# Redesigning an antibody against U-scoloptoxin(16)-Sm1a

The target was U-scoloptoxin(16)-Sm1a from *Scolopendra morsitans*.

Target sequence: VEAGGRKHKHQEVCIGSDGKGHQLNQFWYDNGNCRRFYCYKDEDGLVIEQTTNCELAVAENDCRIKPGKAGRYPDCCPSVECPQESKAS

Starting antibody Fv, with heavy (H:) and light (L:) chains each numbered sequentially: VH: EVQLVESGGGLVQPGGSLRLSCAASGFSLRFYFMNWVRQAPGKGLEWVGQIGAKDLGSTTHYAESVKGRFTISRDDSKNSLYLQMNSLKTEDTAVYYCARLENSPGEDDDYWGQGTTVTVSS VL: DIVMTQTPLSLSVTPGQPASISCKSSQSLLALNGINLLNWVLQKPGQSPQRLIYEASKRDSGVPDRFSGSGSGTDFTLKISRVEAEDVGVYYCMQYKNLYTFGQGTKLEIK

Predicted structure:
């Protein structure tokens, strides 16, 4: 049984959850779901895919949910827009 | 519209310390890798270091020429990036830029500040 | 560290003539998906740097089509087909495969 050597060929790439190869230490995006991915090697040499999703937008009081812009994370994330606070003082 | 504005440059003696600031507007710093790049008088651009996005642990990296002397930090509440420079040397004399640089293929734009000048002289 | 080497370091060009700048990296900048992780950056006199070319060959928005980038792996070229007075400045190649490294810069002047 040949140990170890065959995995070195893929150290510079991450096979993402989309089934495609991605460069380590680089982002890629799923604009349809407004998600960002990042691959890196942990301290043990394991390739890790990290997924970042938009924060949950919850409108309370006089705030409203503003839809995200066309594009990529984080611009495509919904946001909470509240009235100007200058009226309160 | 994205803007980056550096401040805090000045004249300092060798062995001294200085802290540079970079105020960002038009985007939230915490989502992006942010960089410091410097340019000595009459010389080319030199990458100094970076701080990673918050969701990736705000991990920092530095050029060998500054490692151990310079520290990058970020204050998300002020949307500001900092460069703490200690044990300054005459070769640290430069214009210092903060920059949001392409970290991955397909990013649309790079953004640079106007720079702030640091002079290290006896 | 990935070392970036530019040649020439200085160019003096008559308006309307072509210019060519070479950039070599000490390691391949070709990602597995076929993208070269190299940008070209221009710093005009008195200005901050600005990106011209990304992914070795793609022009940024607003960059005239007289600028073209080519090459792959370790050897890259920036060409200006017809130099104009507004093109003066210092041109840098920059790798972003592993952190960032700039070439030494090529100063372009008009004769």
């Amino acid at each position: 049984v040949e140990a170890g050597g065959r995995k070195h060929k893929h150290q510079e790439v991450c096979i993402g959850s989309d089934g495609k190869g991605h460069q380590l230490n680089q982002f890629w995006y799923d604009n349809g779901n407004c998600r960002r991915f990042y691959c890196y090697k942990d301290e043990d040499g394991l390739v890790i895919e990290q997924t970042t999703n938009c924060e949950l937008a919850v409108a309370e009081n006089d705030c409203r949910i503003k839809p995200g812009k066309a594009g990529r994370y984080p611009d495509c994330c919904p946001s909470v827009e509240c009235p100007q606070e200058s009226k309160a003082s | 519209e994205v803007q980056l504005v550096e401040s805090g440059g000045g004249l300092v003696q060798p062995g001294g310390s200085l802290r540079l600031s970079c105020a960002a507007s038009g985007f939230s710093l915490r989502f992006y890798f942010m960089n410091w790049v410097r340019q000595a008088p009459g010389k080319g651009l030199e990458w100094v270091g970076q701080i990673g996005a918050k969701d990736l642990g705000s991990t920092t990296h530095y050029a060998e020429s500054v490692k151990g002397r310079f520290t990058i930090s970020r204050d998300d509440s002020k949307n500001s990036l900092y460069l703490q420079m200690n044990s300054l040397k005459t070769e640290d004399t430069a214009v210092y830029y903060c920059a949001r640089l392409e970290n991955s293929p397909g990013e649309d734009d790079d953004y640079w500040g106007q720079g702030t000048t640091v002079t290290v002289s006896s | 560290d990935i070392v970036m080497t530019q040649t020439p370091l200085s160019l003096s060009v008559t308006p309307g003539q072509p210019a060519s700048i070479s950039c070599k990296s000490s390691q391949s900048l070709l990602a597995l998906n076929g993208i070269n992780l190299l940008n070209w950056v221009l710093q005009k006199p008195g200005q901050s740097p600005q990106r011209l070319i990304y992914e070795a060959s793609k022009r940024d928005s607003g960059v005239p089509d007289r600028f073209s980038g080519s090459g792959s792996g370790t050897d890259f070229t920036l060409k200006i087909s017809r130099v104009e007075a507004e093109d003066v400045g210092v041109y840098y190649c920059m790798q972003y495969k592993n952190l960032y490294t700039f070439g030494q810069g090529t100063k372009l002047e008009i004769k």

All structures and outcomes here are computer predictions, untested by experiment.

## Step 1: L:Leu37 to Tyr

Replacing L:Leu37 with Tyr in CDR-L1 left predicted affinity about the same. The leucine had only grazed the target's Gln23 and Gln26, whereas the larger ring rested against both and hydrogen bonded to Gln26. Losses elsewhere, including the salt bridge from H:Arg30 to target Glu55, may have offset this. The starting design remained the current lead.

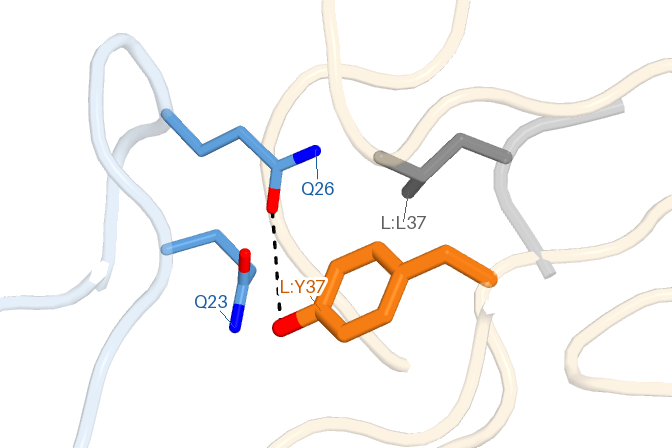
L:Leu37 to Tyr, with the old side chain in gray, the new one in orange, and target Gln23 and Gln26 in blue. The close-ups each come from a single predicted structure, whose polar contacts are dashed; a bond that most other predictions lack is treated as absent in the text.

## Step 2: L:Leu32 to Val

Predicted affinity was higher with L:Leu32 to Val, also in CDR-L1. Valine kept leucine's contact with target Val13, added one with His22, and hydrogen bonded through its backbone to Gln23. The shorter hydrophobic side chain may have let the loop settle closer. This design became the current lead.

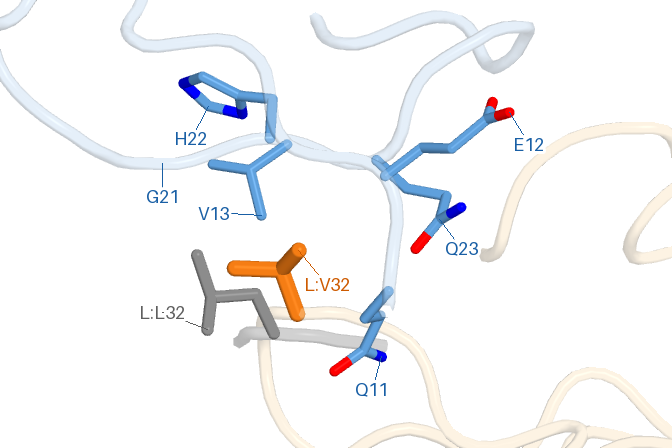
L:Leu32 to Val, near target Val13, Gly21, His22 and Gln23.

## Step 3: H:Glu107 to Ser and H:Asp108 to Glu

Two CDR-H3 replacements, H:Glu107 to Ser and H:Asp108 to Glu, made little difference to predicted affinity. Neither residue at H:107 touched the target steadily, and the longer acid at H:108 preserved the salt bridge to target Arg72. Conserving that charge pair plausibly explains the tolerance. Neither replacement was kept.

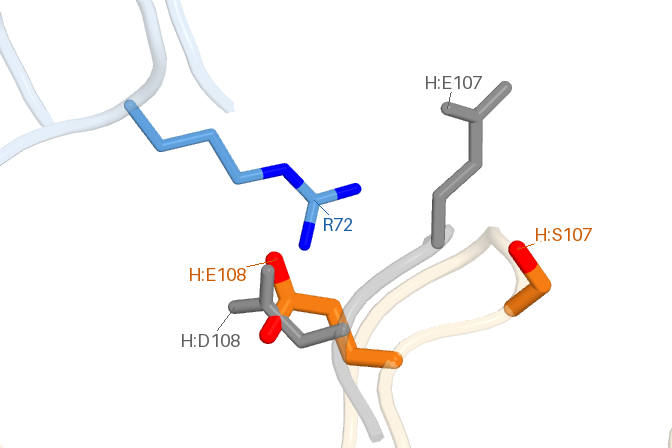
H:Glu107 to Ser and H:Asp108 to Glu, with target Arg72.

## Step 4: H:Phe31 to Val and L:Tyr96 to Asn

With H:Phe31 to Val in CDR-H1 and L:Tyr96 to Asn in CDR-L3, predicted affinity held level, and the current lead stayed. Valine gave up the ring's contact with target Tyr73 but still met Pro74. The backbone hydrogen bonds from H:31 to target Arg36 and from L:96 to target Gln26 both survived. Such bonds need no particular side chain, which may be why smaller residues sufficed.

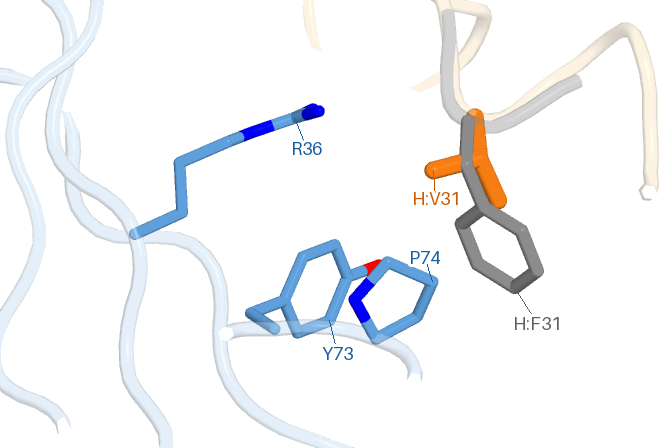
H:Phe31 to Val, beside target Arg36, Tyr73 and Pro74.

## Step 5: L:Asn33 to Asp and L:Leu37 to Tyr

Combining L:Asn33 to Asp with L:Leu37 to Tyr in CDR-L1 gave higher predicted affinity, and both entered the current lead. Tyrosine again turned a glancing contact into packing against target Gln23 and Gln26, and L:Lys97 now leaned on Gln23 too. The aspartate only brushed target Gly21 and Gln23, where asparagine had made no steady contact.

Tyrosine alone had been neutral in step 1, so the gain could reflect the aspartate, the pairing, or the presence of L:Val32.

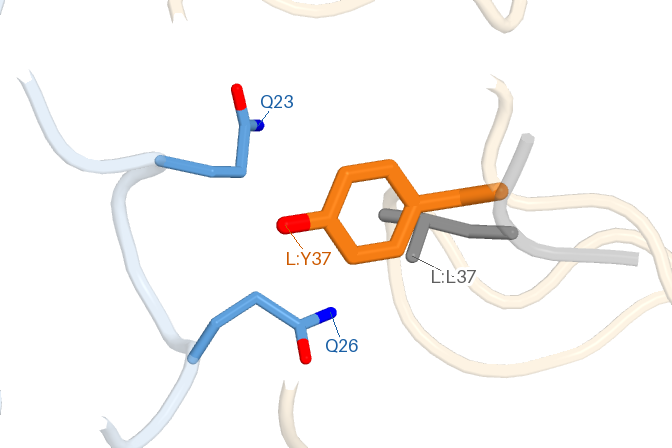
L:Leu37 to Tyr, with target Gln23 and Gln26.

## Step 6: L:Ala31 to Gly and L:Tyr37 to Leu

L:Ala31 to Gly and L:Tyr37 to Leu probably lowered predicted affinity and were dropped. Glycine lacked the methyl group that had rested on target Gln23, while leucine reached Gln23 but not Gln26. L:Tyr96 also lost its backbone hydrogen bond to Gln26. Thinner CDR-L1 coverage of these glutamines is a plausible cause, though neither replacement can be singled out.

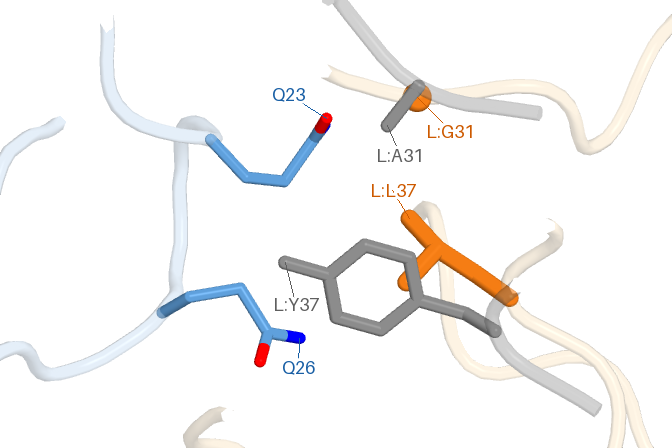
L:Ala31 to Gly and L:Tyr37 to Leu, near target Gln23 and Gln26.

## Step 7: H:Ser104 to Gln

Changing H:Ser104 to Gln in CDR-H3 lowered predicted affinity. Serine had touched target Phe27 and hydrogen bonded to Arg72 and, through its backbone, to Gln26. Glutamine traded those bonds for one to the Phe27 backbone and added packing on Tyr29. Nearby, H:Asn103 lost its backbone pairing with Phe27 and H:Asp108 its salt bridge to Arg72. The longer side chain seems to have disturbed a closely fitted network, and serine stayed.

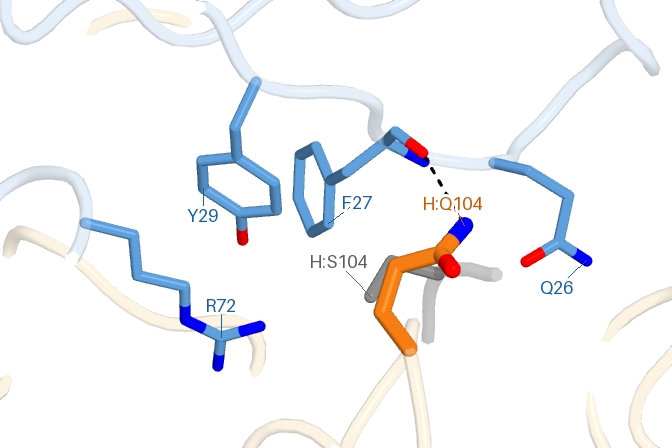
H:Ser104 to Gln, among target Gln26, Phe27, Tyr29 and Arg72.

## Step 8: L:Val32 to His

L:Val32 to His probably gave lower predicted affinity and was not kept. Both side chains lay against target Val13, so the contacts offer no clear explanation. A polar ring may simply suit that hydrophobic neighbor less well.

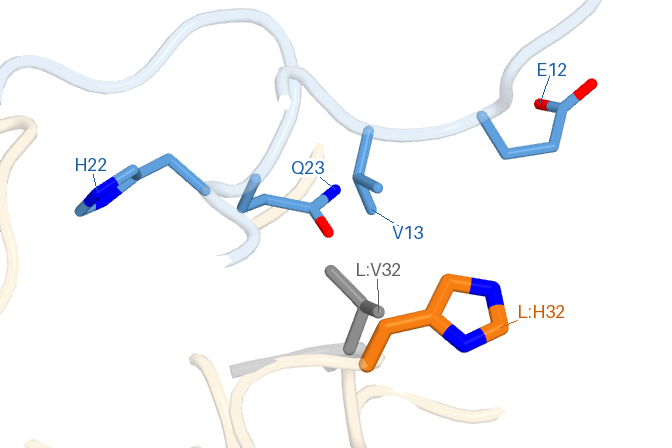
L:Val32 to His, with target Glu12, Val13, His22 and Gln23.

## Step 9: H:Phe31 to His and H:Glu107 to Ser

After H:Phe31 to His and H:Glu107 to Ser, predicted affinity was essentially unchanged, so the current lead stood. Histidine kept the contacts with target Arg36 and Pro74 and exchanged packing on Tyr73 for a hydrogen bond. The serine only grazed target Arg72, whose salt bridge passed from H:Asp108 to H:Glu102. These look like roughly even trades.

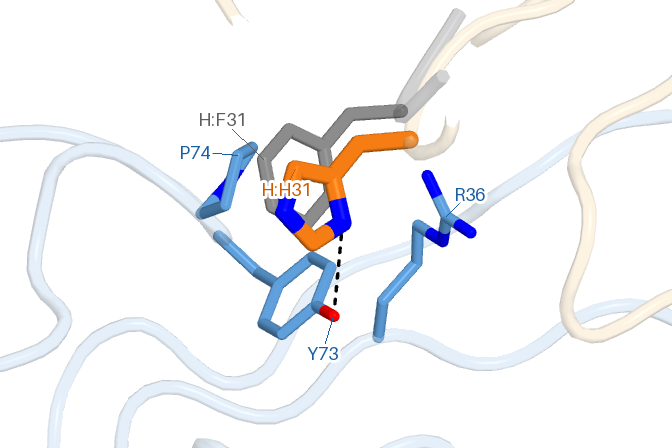
H:Phe31 to His, beside target Arg36, Tyr73 and Pro74.

## Step 10: H:Ser104 to Ala and L:Tyr37 to Leu

Pairing H:Ser104 to Ala with L:Tyr37 to Leu brought predicted affinity down. Alanine retained the backbone bond to target Gln26 and the contact with Phe27, but it had no hydroxyl, and the bond to Arg72 disappeared. Leucine lost tyrosine's packing on Gln26. Either loss could have mattered, and both replacements were discarded.

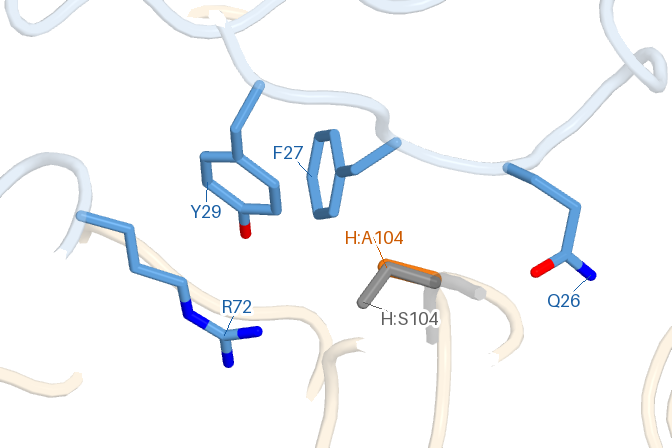
H:Ser104 to Ala, among target Gln26, Phe27, Tyr29 and Arg72.

## Step 11: H:Asp108 to Glu and L:Tyr37 to Leu

The design with H:Asp108 to Glu and L:Tyr37 to Leu had lower predicted affinity and was set aside. Unlike in step 3, glutamate failed to hold the salt bridge to target Arg72. Leucine this time met target Gln26 but not Gln23, suggesting that it was too small to cover both well. Its share of the drop remains uncertain.

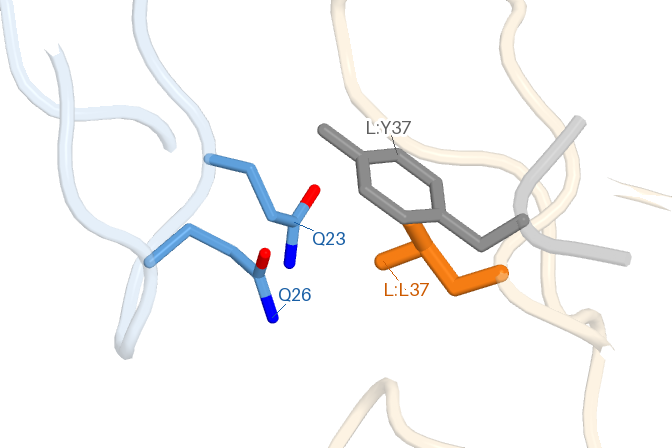
L:Tyr37 to Leu, with target Gln23 and Gln26.

## Step 12: L:Lys97 to His

L:Lys97 to His in CDR-L3 produced similar predicted affinity. Histidine packed against target Gln23 as lysine had, and added side-chain and backbone hydrogen bonds to it. However, L:Val32 lost its contact with target Val13, perhaps cancelling the benefit. The current lead kept lysine.

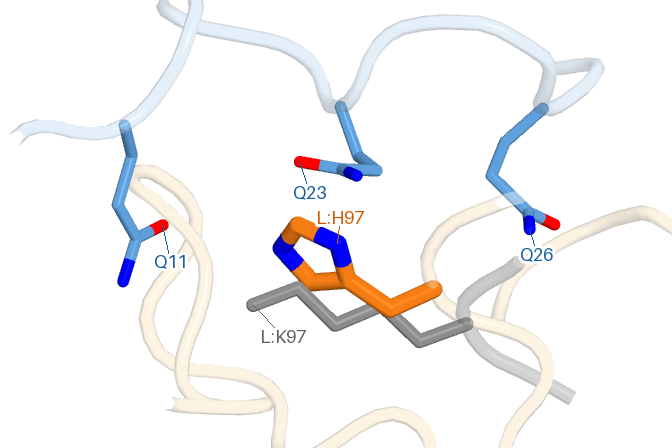
L:Lys97 to His, near target Gln11, Gln23 and Gln26.

## Step 13: L:Tyr37 to Trp

Swapping L:Tyr37 to Trp barely moved predicted affinity. Tryptophan covered target Gln23 and Gln26 just as tyrosine did, consistent with a broad aromatic face suiting these glutamines. Contacts elsewhere were both gained and lost, and tyrosine was retained.

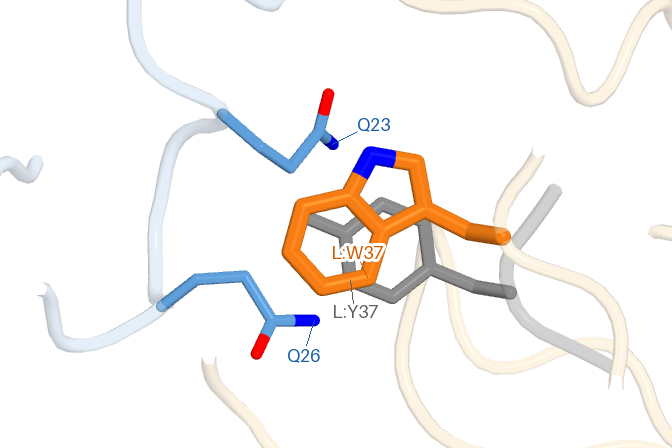
L:Tyr37 to Trp, beside target Gln23 and Gln26.

## Step 14: H:Asp55 to Glu and L:Lys97 to Tyr

Together, H:Asp55 to Glu in CDR-H2 and L:Lys97 to Tyr lowered predicted affinity, so neither was adopted. Glutamate preserved the salt bridge to target Arg36 and the bonds to Gln50 and Thr52. Tyrosine still lay on target Gln23 and added backbone hydrogen bonds to Gln23 and Gln26. The cost may have arisen elsewhere: H:Leu56 lost its packing on Gln50, H:Asn103 its backbone pairing with target Phe27, and H:Asp108 its salt bridge to target Arg72.

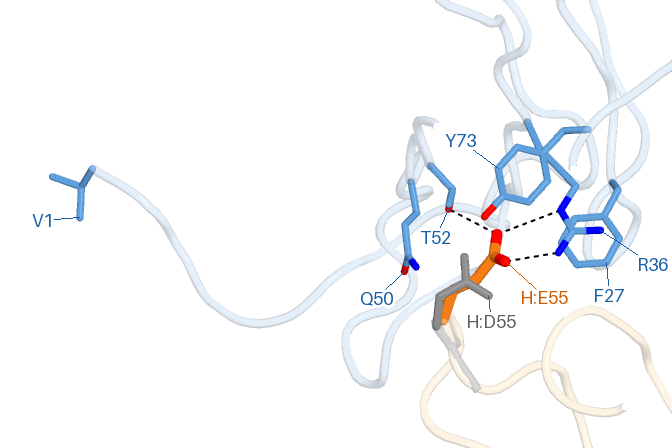
H:Asp55 to Glu, near target Arg36, Gln50 and Thr52.

## Step 15: H:Leu56 to Ile

H:Leu56 to Ile in CDR-H2 raised predicted affinity and joined the current lead. Leucine had touched target Phe27, Tyr38 and Gln50, while isoleucine touched only the aromatic pair. Branching nearer the backbone may fit those rings better, but the contacts alone do not explain the gain.

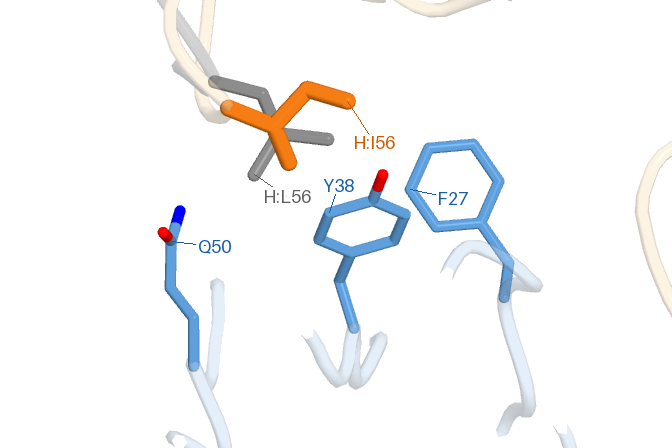
H:Leu56 to Ile, with target Phe27, Tyr38 and Gln50.

## Step 16: H:Phe31 to Tyr and L:Tyr37 to Thr

With H:Phe31 to Tyr and L:Tyr37 to Thr, predicted affinity fell, and the pair was dropped. The new tyrosine reproduced phenylalanine's contacts with target Arg36, Tyr73 and Pro74. The short threonine lost steady contact with target Gln23 and Gln26, making it the likelier cause, although H:Arg30 also lost its salt bridge to target Glu55.

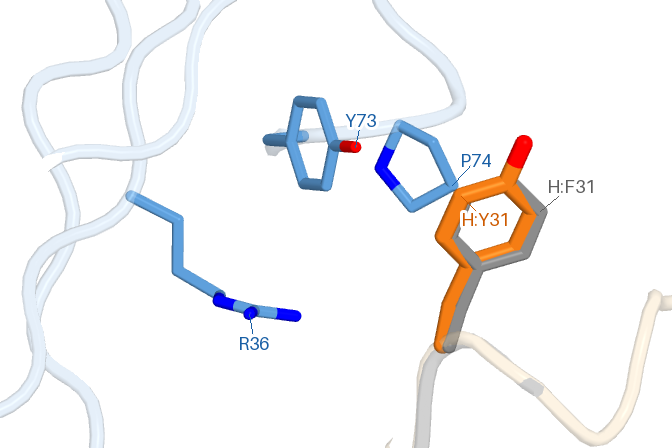
H:Phe31 to Tyr, beside target Arg36, Tyr73 and Pro74.

## Step 17: H:Phe31 to Met

On its own, H:Phe31 to Met gave lower predicted affinity, so phenylalanine stayed. Methionine held on to target Arg36 and Pro74 but not Tyr73. Valine had lost that same contact in step 4 without a net penalty, so methionine's flexibility, or the loss of H:Arg30's salt bridge to target Glu55, may have contributed.

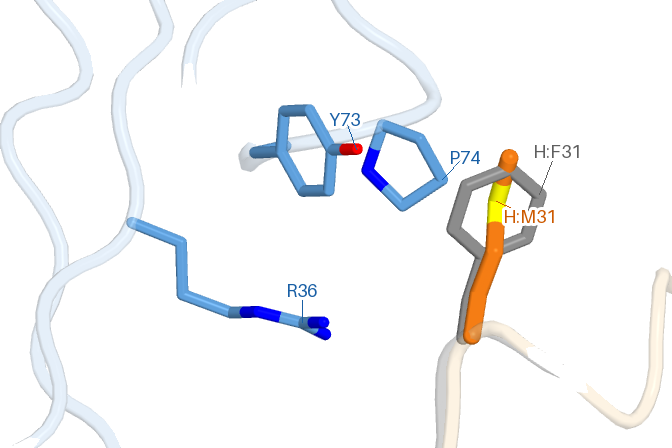
H:Phe31 to Met, near target Arg36, Tyr73 and Pro74.

## Step 18: L:Lys97 to Leu

L:Lys97 to Leu made predicted affinity far lower and was rejected. In the current lead, lysine packed against target Gln23 and bonded to it through its backbone. Leucine lay against target Glu12 instead, and the whole antibody shifted, costing H:Phe31 its contacts with target Arg36 and Tyr73. Histidine and tyrosine had both stayed on Gln23, so a branched, wholly nonpolar side chain may fit this polar site poorly.

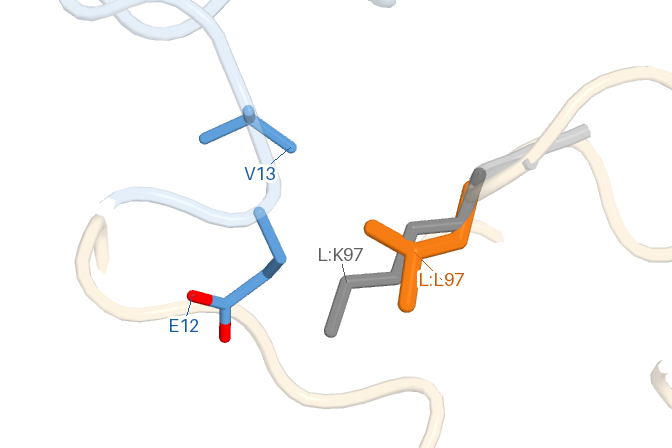
L:Lys97 to Leu, with the old binder laid onto the new pose, near target Glu12 and Val13.

## Step 19: L:Gln27 to Leu

Following L:Gln27 to Leu in CDR-L1, predicted affinity remained about the same. Leucine reached target Lys7 and His10, where glutamine had made no steady contact. Against that, L:Lys97 came near the like-charged Lys7, and H:Arg30 lost its salt bridge to target Glu55. The effects may have balanced, and the replacement was not kept.

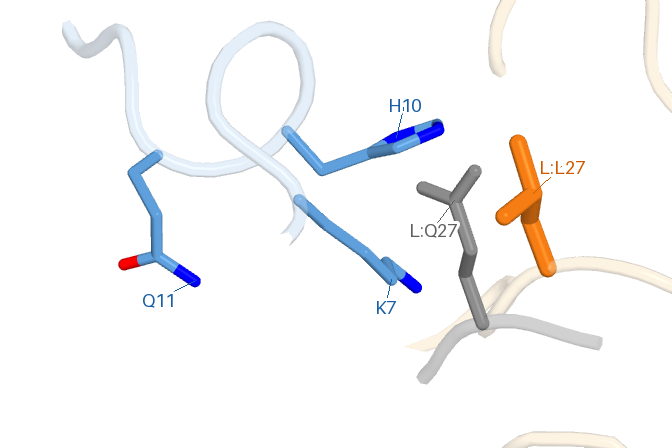
L:Gln27 to Leu, with target Lys7, His10 and Gln11.

## The final design

The best design came from step 15 and carried L:Leu32 to Val, L:Asn33 to Asp, L:Leu37 to Tyr and H:Leu56 to Ile. Its predicted affinity was far higher than the starting design's, and its interface was modelled with moderate confidence.

Final sequence: VH: EVQLVESGGGLVQPGGSLRLSCAASGFSLRFYFMNWVRQAPGKGLEWVGQIGAKDIGSTTHYAESVKGRFTISRDDSKNSLYLQMNSLKTEDTAVYYCARLENSPGEDDDYWGQGTTVTVSS VL: DIVMTQTPLSLSVTPGQPASISCKSSQSLLAVDGINYLNWVLQKPGQSPQRLIYEASKRDSGVPDRFSGSGSGTDFTLKISRVEAEDVGVYYCMQYKNLYTFGQGTKLEIK

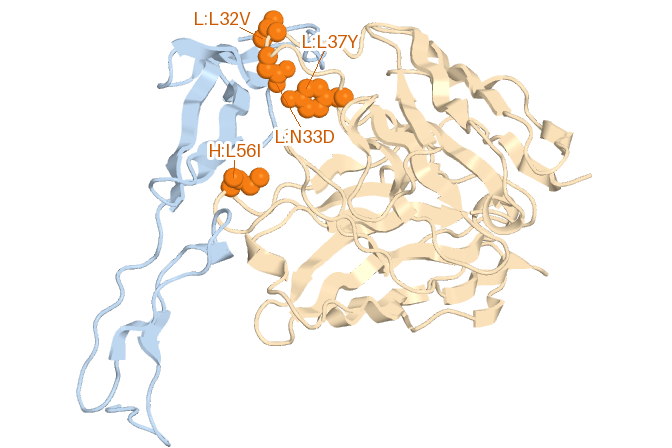
The final complex, with the target in pale blue, the binder in pale orange, and side chains that differ from the start as orange spheres.

## What this target wants from a binder

The predictions favor compact, branched hydrophobic residues at two sites: Ile at H:56, joining H:Phe33 on target Phe27 and Tyr38, and Val at L:32 against target Val13. Over target Gln23 and Gln26 they favor an aromatic ring at L:37, with Asp at L:33, though the ring's benefit was never isolated. At L:97, Lys or His suited target Gln23.

In CDR-H3 they favor a small polar serine at H:104, within a hydrogen-bond network spanning target Asn25, Gln26, Phe27 and Arg72. The best model also paired H:Asp55 with target Arg36, H:Asp108 with target Arg72, and H:Arg30 with target Glu55. Phe served at H:31, with Val and His tolerated in paired replacements.

The predictions argue most strongly against Leu at L:97, and also against Gln at H:104, Met at H:31, probably His at L:32, and combinations that shrink L:37. Added contacts often brought no predicted gain when established ones were lost elsewhere.